Designing a minibinder against a DUF2867 domain-containing protein

The target is a DUF2867 domain-containing protein from Actinomycetes.

Target sequence: MTPPAAFEDRRTRVVAAPPAELWEVVAGLGGDRGWPGASLAWSVRGALDRLAGGSGHPRRRRDPDRLAPGDPVDSWQVEQVEPGRRLLLRSRMELPGTARLELVVEAAPDGGSRLVQRVSFVPDGRRGAAYWRAVAPLCRLVFGRQLAGIARAAERRAV

Starting binder: QSERLSKLERFQARQLRQALDILRAADDGDGEEVAELVAEYFEAMPEFIEEVADDDDEFWEALDQ

Structure prediction before any mutation:
Amino acid sequence: MTPPAAFEDRRTRVVAAPPAELWEVVAGLGGDRGWPGASLAWSVRGALDRLAGGSGHPRRRRDPDRLAPGDPVDSWQVEQVEPGRRLLLRSRMELPGTARLELVVEAAPDGGSRLVQRVSFVPDGRRGAAYWRAVAPLCRLVFGRQLAGIARAAERRAV
Amino acid sequence: QSERLSKLERFQARQLRQALDILRAADDGDGEEVAELVAEYFEAMPEFIEEVADDDDEFWEALDQ
Repeated sequence: MTPPAAFEDRRTRVVAAPPAELWEVVAGLGGDRGWPGASLAWSVRGALDRLAGGSGHPRRRRDPDRLAPGDPVDSWQVEQVEPGRRLLLRSRMELPGTARLELVVEAAPDGGSRLVQRVSFVPDGRRGAAYWRAVAPLCRLVFGRQLAGIARAAERRAV
Repeated sequence: QSERLSKLERFQARQLRQALDILRAADDGDGEEVAELVAEYFEAMPEFIEEVADDDDEFWEALDQ
């Protein structure tokens, strides 16, 4: 069985905070706490809502401190969670494919952390593949700013 | 085929420039400019997606290399 083609973008950032502090930022994403460094993503989402003539996606968290599979995190849904280590989110947006965001917390040798961000998109046919190629430049910037924002939030907590 | 791939590369280069402009406008806090730039970013997408999706198997095989 041949797996579907996927677009993947992986980033790693060194974080000057212990893994536990980094995980607390990851586990608290969305809802009333929001997303660190989200100004670009918020601006883009607002603009897209204007183009569609619709309302924004509501801020959503079931429990502000705990994640469980199936939980909403704003426009995402928890697909898998390994507390202290890994969060896998699947987009709830109606897209011509399936978008996932994975955040992995790893210990670094110096007592700090590495934050691994994996963004993936499995297109629905050629239209989905074309769609992703068209949005990838903007998505790359948005997710890059998100990674940096999460890292900086964790570092502020550790000071 | 080569011309089609170059057209795609040029489109993506334009999209990157537009994305950087959106980033700048967002960092400046100019929500109206962000909305205008995002609208421009997505205005060309339906025609592009249709054109690329309708391309032949040889183009798609080359693209998936």

All structures and shifts in binding described here are computed by a model that evaluates predicted interfaces, not measured.

1. Problem: What follows from changing V to A at position 34, in the binder's second helix? Solution: Predicted affinity falls. V34 rests against the target's S43, and with alanine the model cannot place the binder reliably. The shorter side chain probably gives up useful surface contact. The starting design is kept.

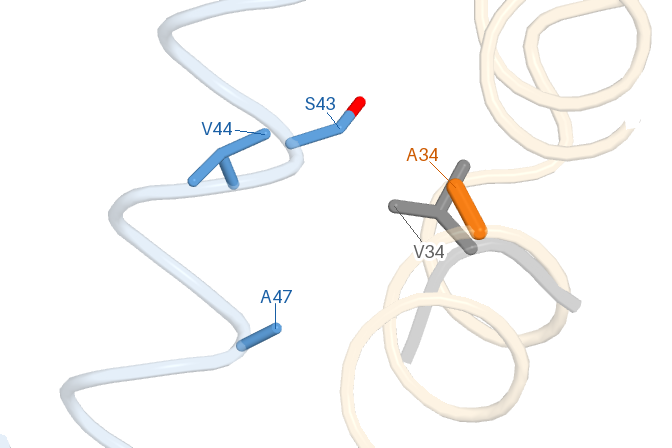
V to A at position 34 near the target's S43, V44 and A47, with the old side chain gray, the new one orange and target residues blue. Only one of the repeated predictions is pictured each time, with dashes for its possible hydrogen bonds; the description keeps to bonds found in a majority of the models.

2. Problem: How does A to G at position 19, in the first helix, fare? Solution: The modelled interaction gets weaker. The methyl group of A19 sits against the target's P137 and L138, while the glycine candidate has no dependable docked structure. Glycine removes that methyl and favors helices less, and either could matter. The change is dropped.

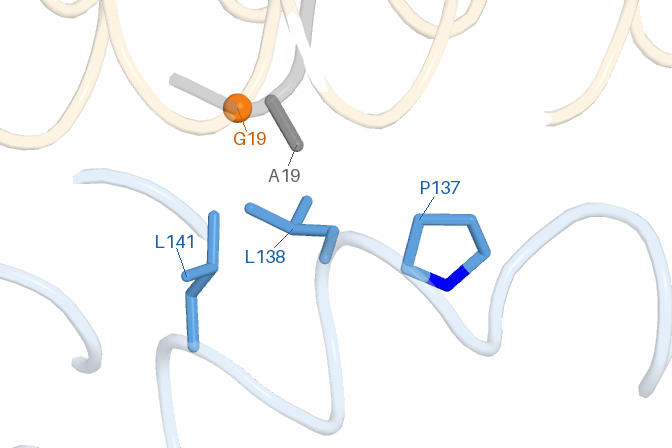
A to G at position 19, with the target's P137, L138 and L141.

3. Problem: What is the effect of V to A at position 38, in the second helix? Solution: It is predicted to diminish binding. V38 meets a nonpolar patch formed by the target's V44, A47 and L48. The candidate's placement is uncertain, but alanine is plausibly too small to cover this patch. Valine stays.

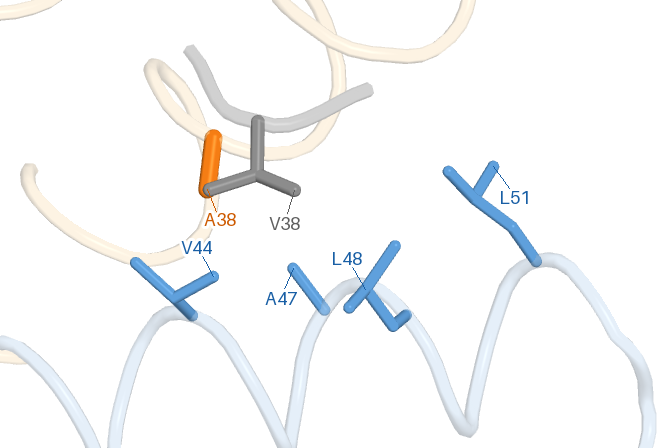
V to A at position 38, beside the target's V44, A47, L48 and L51.

4. Problem: What happens with L to Y at position 8, early in the first helix? Solution: Predicted affinity rises sharply. Leucine only grazes the target's R133, whereas tyrosine lies against it and forms a hydrogen bond with it. The binder's D64 also gains a salt bridge to R133 and a contact with the target's P4. A broad ring with a polar tip suits arginine's long, flat-ended side chain, which likely explains part of the gain. This candidate becomes the best design so far.

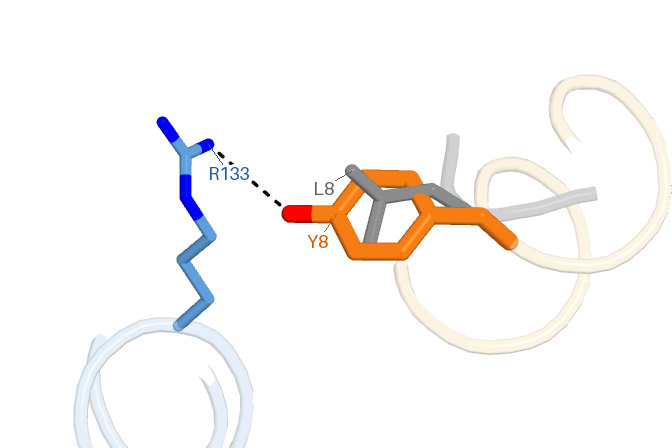
L to Y at position 8, next to the target's R133.

5. Problem: With Y8 in place, how does E to Y at position 61, in the third helix, compare? Solution: The change is predicted to be neutral. E61 only brushes the target's M1, and tyrosine finds no consistent partner. The position appears to lie at the fringe of the interface, so the ring adds little. E61 is retained.

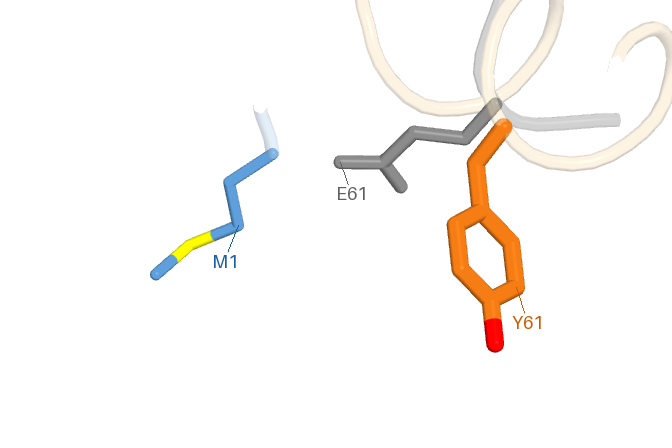
E to Y at position 61, with the target's M1.

6. Problem: What does L to F at position 20, in the first helix, do? Solution: It is predicted to be deleterious. Both side chains touch the target's L141, but other contacts disappear: the binder's L16, Y41 and D64 no longer rest on the target's P137, V135 and P4, respectively. The larger, stiffer ring may shift how the binder sits. Leucine stays.

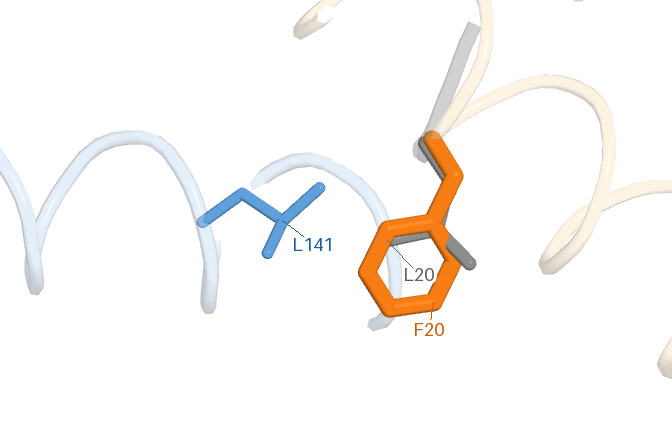
L to F at position 20, beside the target's L141.

7. Problem: How does the design respond to I to L at position 49, in the second helix? Solution: The modelled interaction gets much weaker. I49 nestles among the target's R127, A130 and Y131, and with leucine no trustworthy complex emerges. These side chains share size and nonpolar character but branch at different carbons, which suggests that shape matters here. The change is discarded.

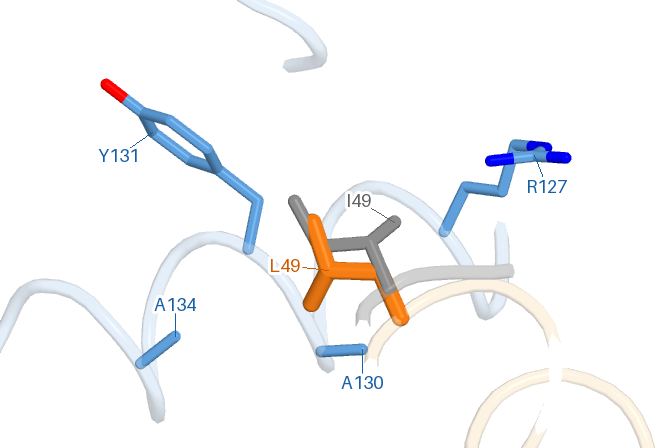
I to L at position 49, among the target's R127, A130, Y131 and A134.

8. Problem: What comes of D to H at position 27, in the first helix? Solution: Predicted affinity falls steeply. D27 forms a salt bridge with the target's R145, and the histidine candidate cannot be positioned with confidence. Histidine carries no negative charge, so loss of that pairing is the likely cause. D27 remains.

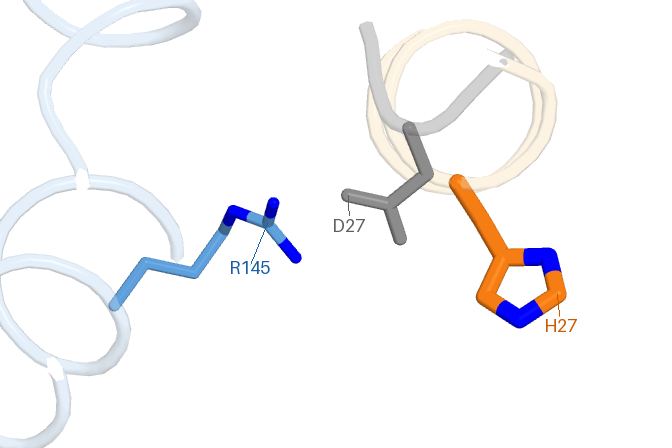
D to H at position 27, with the target's R145.

9. Problem: What is the result of I to Q at position 49? Solution: This is predicted to diminish binding greatly. Isoleucine's fit against the target's R127, A130 and Y131 gives way to an uncertain arrangement. Burying a polar amide may be costly, but nonpolar leucine also fares badly, so the shared problem is more likely the loss of isoleucine's shape. I49 is kept.

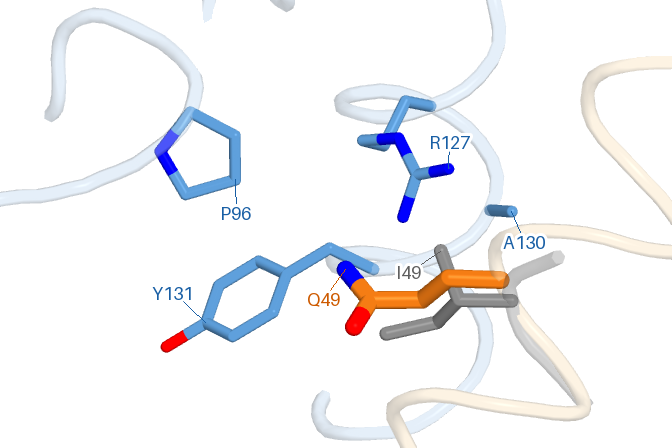
I to Q at position 49, near the target's P96, R127, A130 and Y131.

10. Problem: How does A to P at position 19 turn out? Solution: It is predicted to be strongly deleterious. Alanine lies against the target's P137 and L138, while proline leaves the model without a reliable complex. Proline lacks the backbone NH needed within a helix and may kink it. Together with the glycine result, this suggests a need for a regular helix here. Alanine stays.

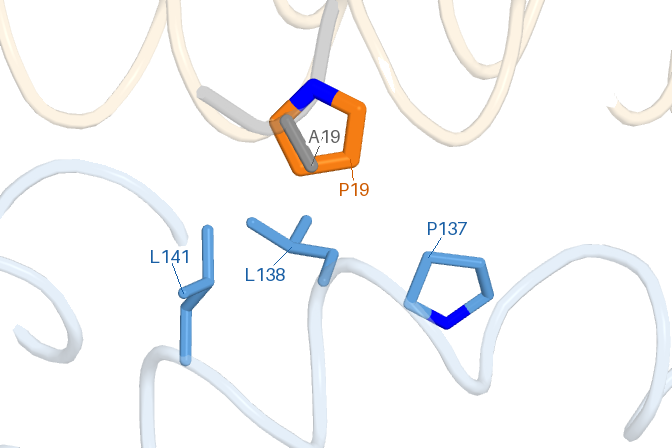
A to P at position 19, with the target's P137, L138 and L141.

11. Problem: What happens with Y to H at position 8? Solution: Predicted affinity falls a long way. Histidine still leans on the target's R133 but lacks tyrosine's hydrogen bond. The binder's Y41 also loses contact with the target's V135, and its D64 with the target's P4. Since both leucine and histidine trail tyrosine, the reach of its hydroxyl seems important. Y8 is retained.

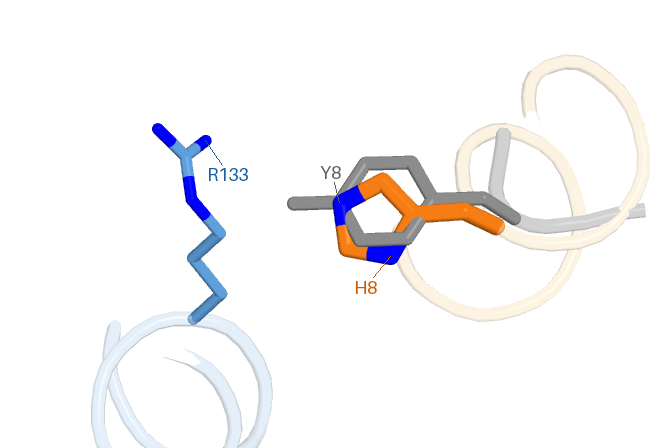
Y to H at position 8, next to the target's R133.

12. Problem: What is the effect of A to W at position 53, late in the second helix? Solution: The modelled interaction gets far weaker. A53 sits against the target's R126 and R127, and the tryptophan candidate settles into no convincing position. There is probably too little room for its double ring. The change is dropped.

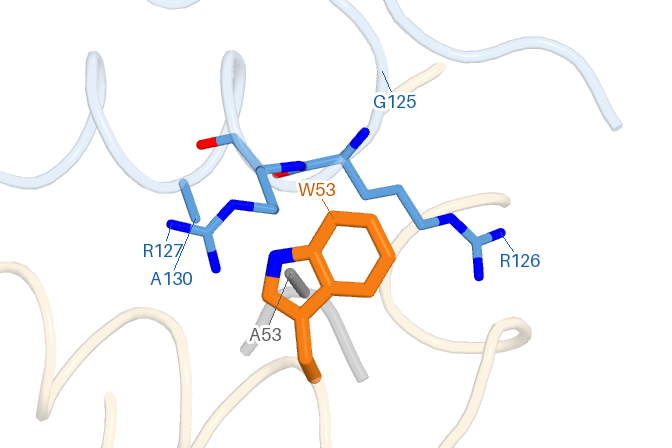
A to W at position 53, with the candidate overlaid on the earlier design's pose near the target's G125, R126, R127 and A130.

13. Problem: How does W to Y at position 60, in the third helix, fare? Solution: It is predicted to diminish binding severely. W60 spreads over the target's R126, A129 and A130, whereas with tyrosine the binder's location is unclear. An aromatic ring alone seems insufficient, and tryptophan's larger surface may be needed. W60 stays.

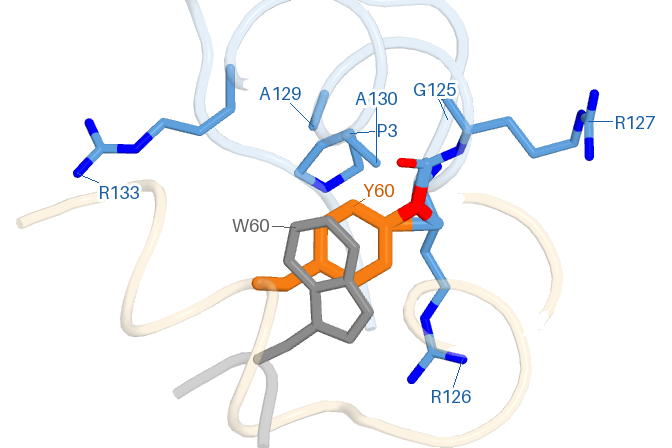
W to Y at position 60, with target residues including R126, A129, A130 and R133.

14. Problem: What does A to S at position 35, in the second helix, do? Solution: Predicted affinity is about unchanged. Alanine makes only glancing contact with the target's A47 and R50. Serine adds a hydrogen bond to R50, while the binder's D64 loses contact with the target's P4. A hydrogen bond at an edge may yield little because water competes for both partners. The change is not carried forward.

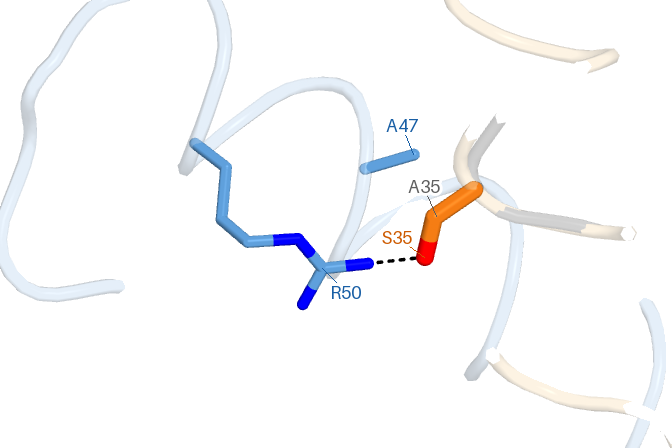
A to S at position 35, beside the target's A47 and R50.

15. Problem: What follows from W to D at position 60? Solution: The change is predicted to be highly deleterious. Tryptophan covers the target's R126, A129 and A130, and the aspartate candidate gives no dependable complex. A negative charge might seem suited to nearby arginines, but aspartate, like tyrosine, probably cannot replace the broad surface. Tryptophan is kept.

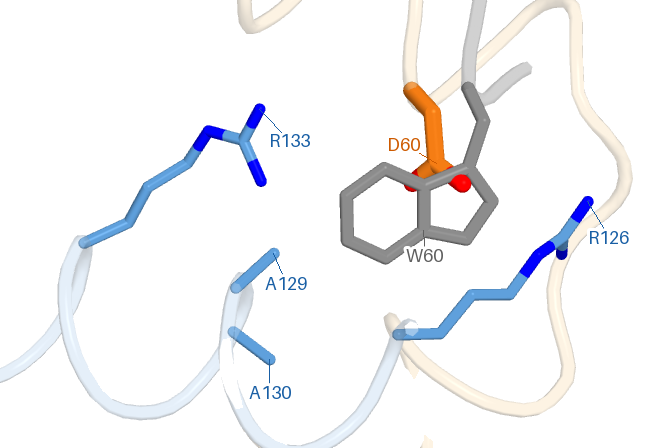
W to D at position 60, near the target's R126, A129, A130 and R133.

16. Problem: How does L to I at position 63, in the third helix, compare? Solution: It is predicted to boost binding. Both residues rest against the target's R133 and hydrogen-bond to it through their backbone, and the binder's M45 loses its contact with the target's V135. The contacts do not explain the gain. This candidate, carrying Y8 and I63, becomes the best design so far.

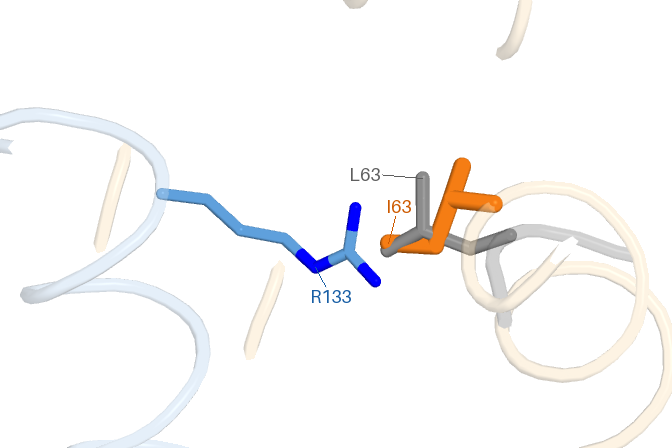
L to I at position 63, with the target's R133.

17. Problem: What comes of D to L at position 55, in the loop between the second and third helices? Solution: Predicted affinity falls markedly. The backbone of D55 hydrogen-bonds to the target's R126, which leucine scarcely reaches. The binder's M45 regains the target's V135, but its Y41 loses V135 and its F42 loses the target's L51. Aspartate may hold the loop in a shape that presents the backbone to R126. D55 remains.

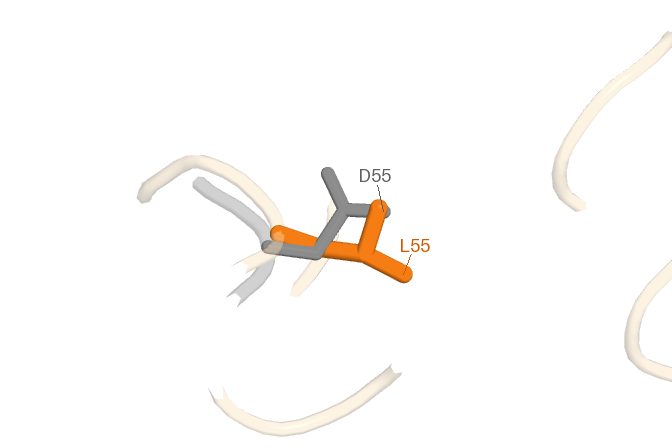
D to L at position 55, with no target residue near enough to draw.

18. Problem: What is the result of A to L at position 53? Solution: The modelled interaction gets much weaker. Alanine touches the target's R126 and R127, but leucine keeps no stable contact. The binder's Q15 and F48 gain contacts with the target's A134 and R133, respectively, while its F11, Q12 and L16 lose theirs with the target's A134, R133 backbone and P137. As with tryptophan, extra bulk probably displaces the binder. Alanine stays.

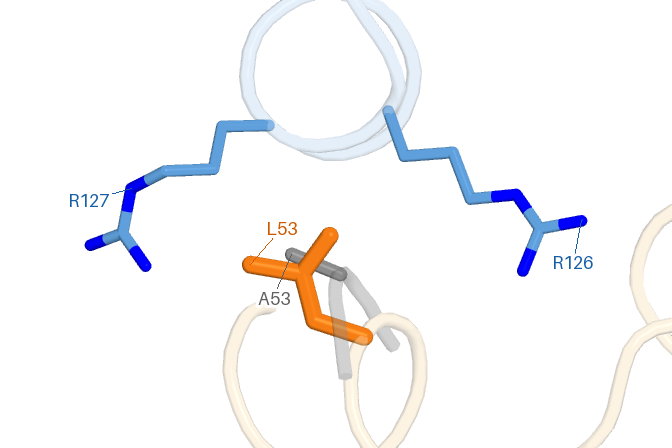
A to L at position 53, beside the target's R126 and R127.

The best design overall is candidate 16, which combines L to Y at position 8 with L to I at position 63. Its interface is modelled with confidence, and its predicted affinity is far above that of the starting design.

Final binder: QSERLSKYERFQARQLRQALDILRAADDGDGEEVAELVAEYFEAMPEFIEEVADDDDEFWEAIDQ

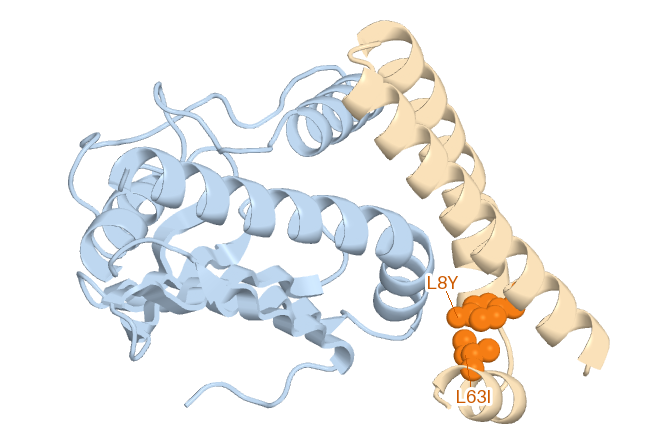
The whole final complex, with the target pale blue, the binder pale orange and the side chains that differ from the start as orange spheres.

The predictions favor a binder that combines close nonpolar packing with polar partners for the target's arginines. Around the target's R133, they favor tyrosine at binder position 8 and isoleucine at 63, with the binder's D64 supplying a salt bridge. The target's R145 is better served by aspartate than histidine at binder position 27. Near the target's R126, the predictions favor aspartate at loop position 55 and the broad ring of tryptophan at 60.

Elsewhere, the predictions favor particular sizes and shapes on the binder: isoleucine at 49, valine at 34 and 38, leucine at 20, and alanine at 19 and 53. The binder's Y41, F42 and M45 also lie against the target's nonpolar surface, though no candidate tests them. The predictions argue against glycine or proline at 19, bulk at 53, smaller side chains at 34, 38 or 60, and assuming that similar residues are interchangeable. At the fringe, tyrosine at 61 and serine at 35 bring no clear predicted benefit.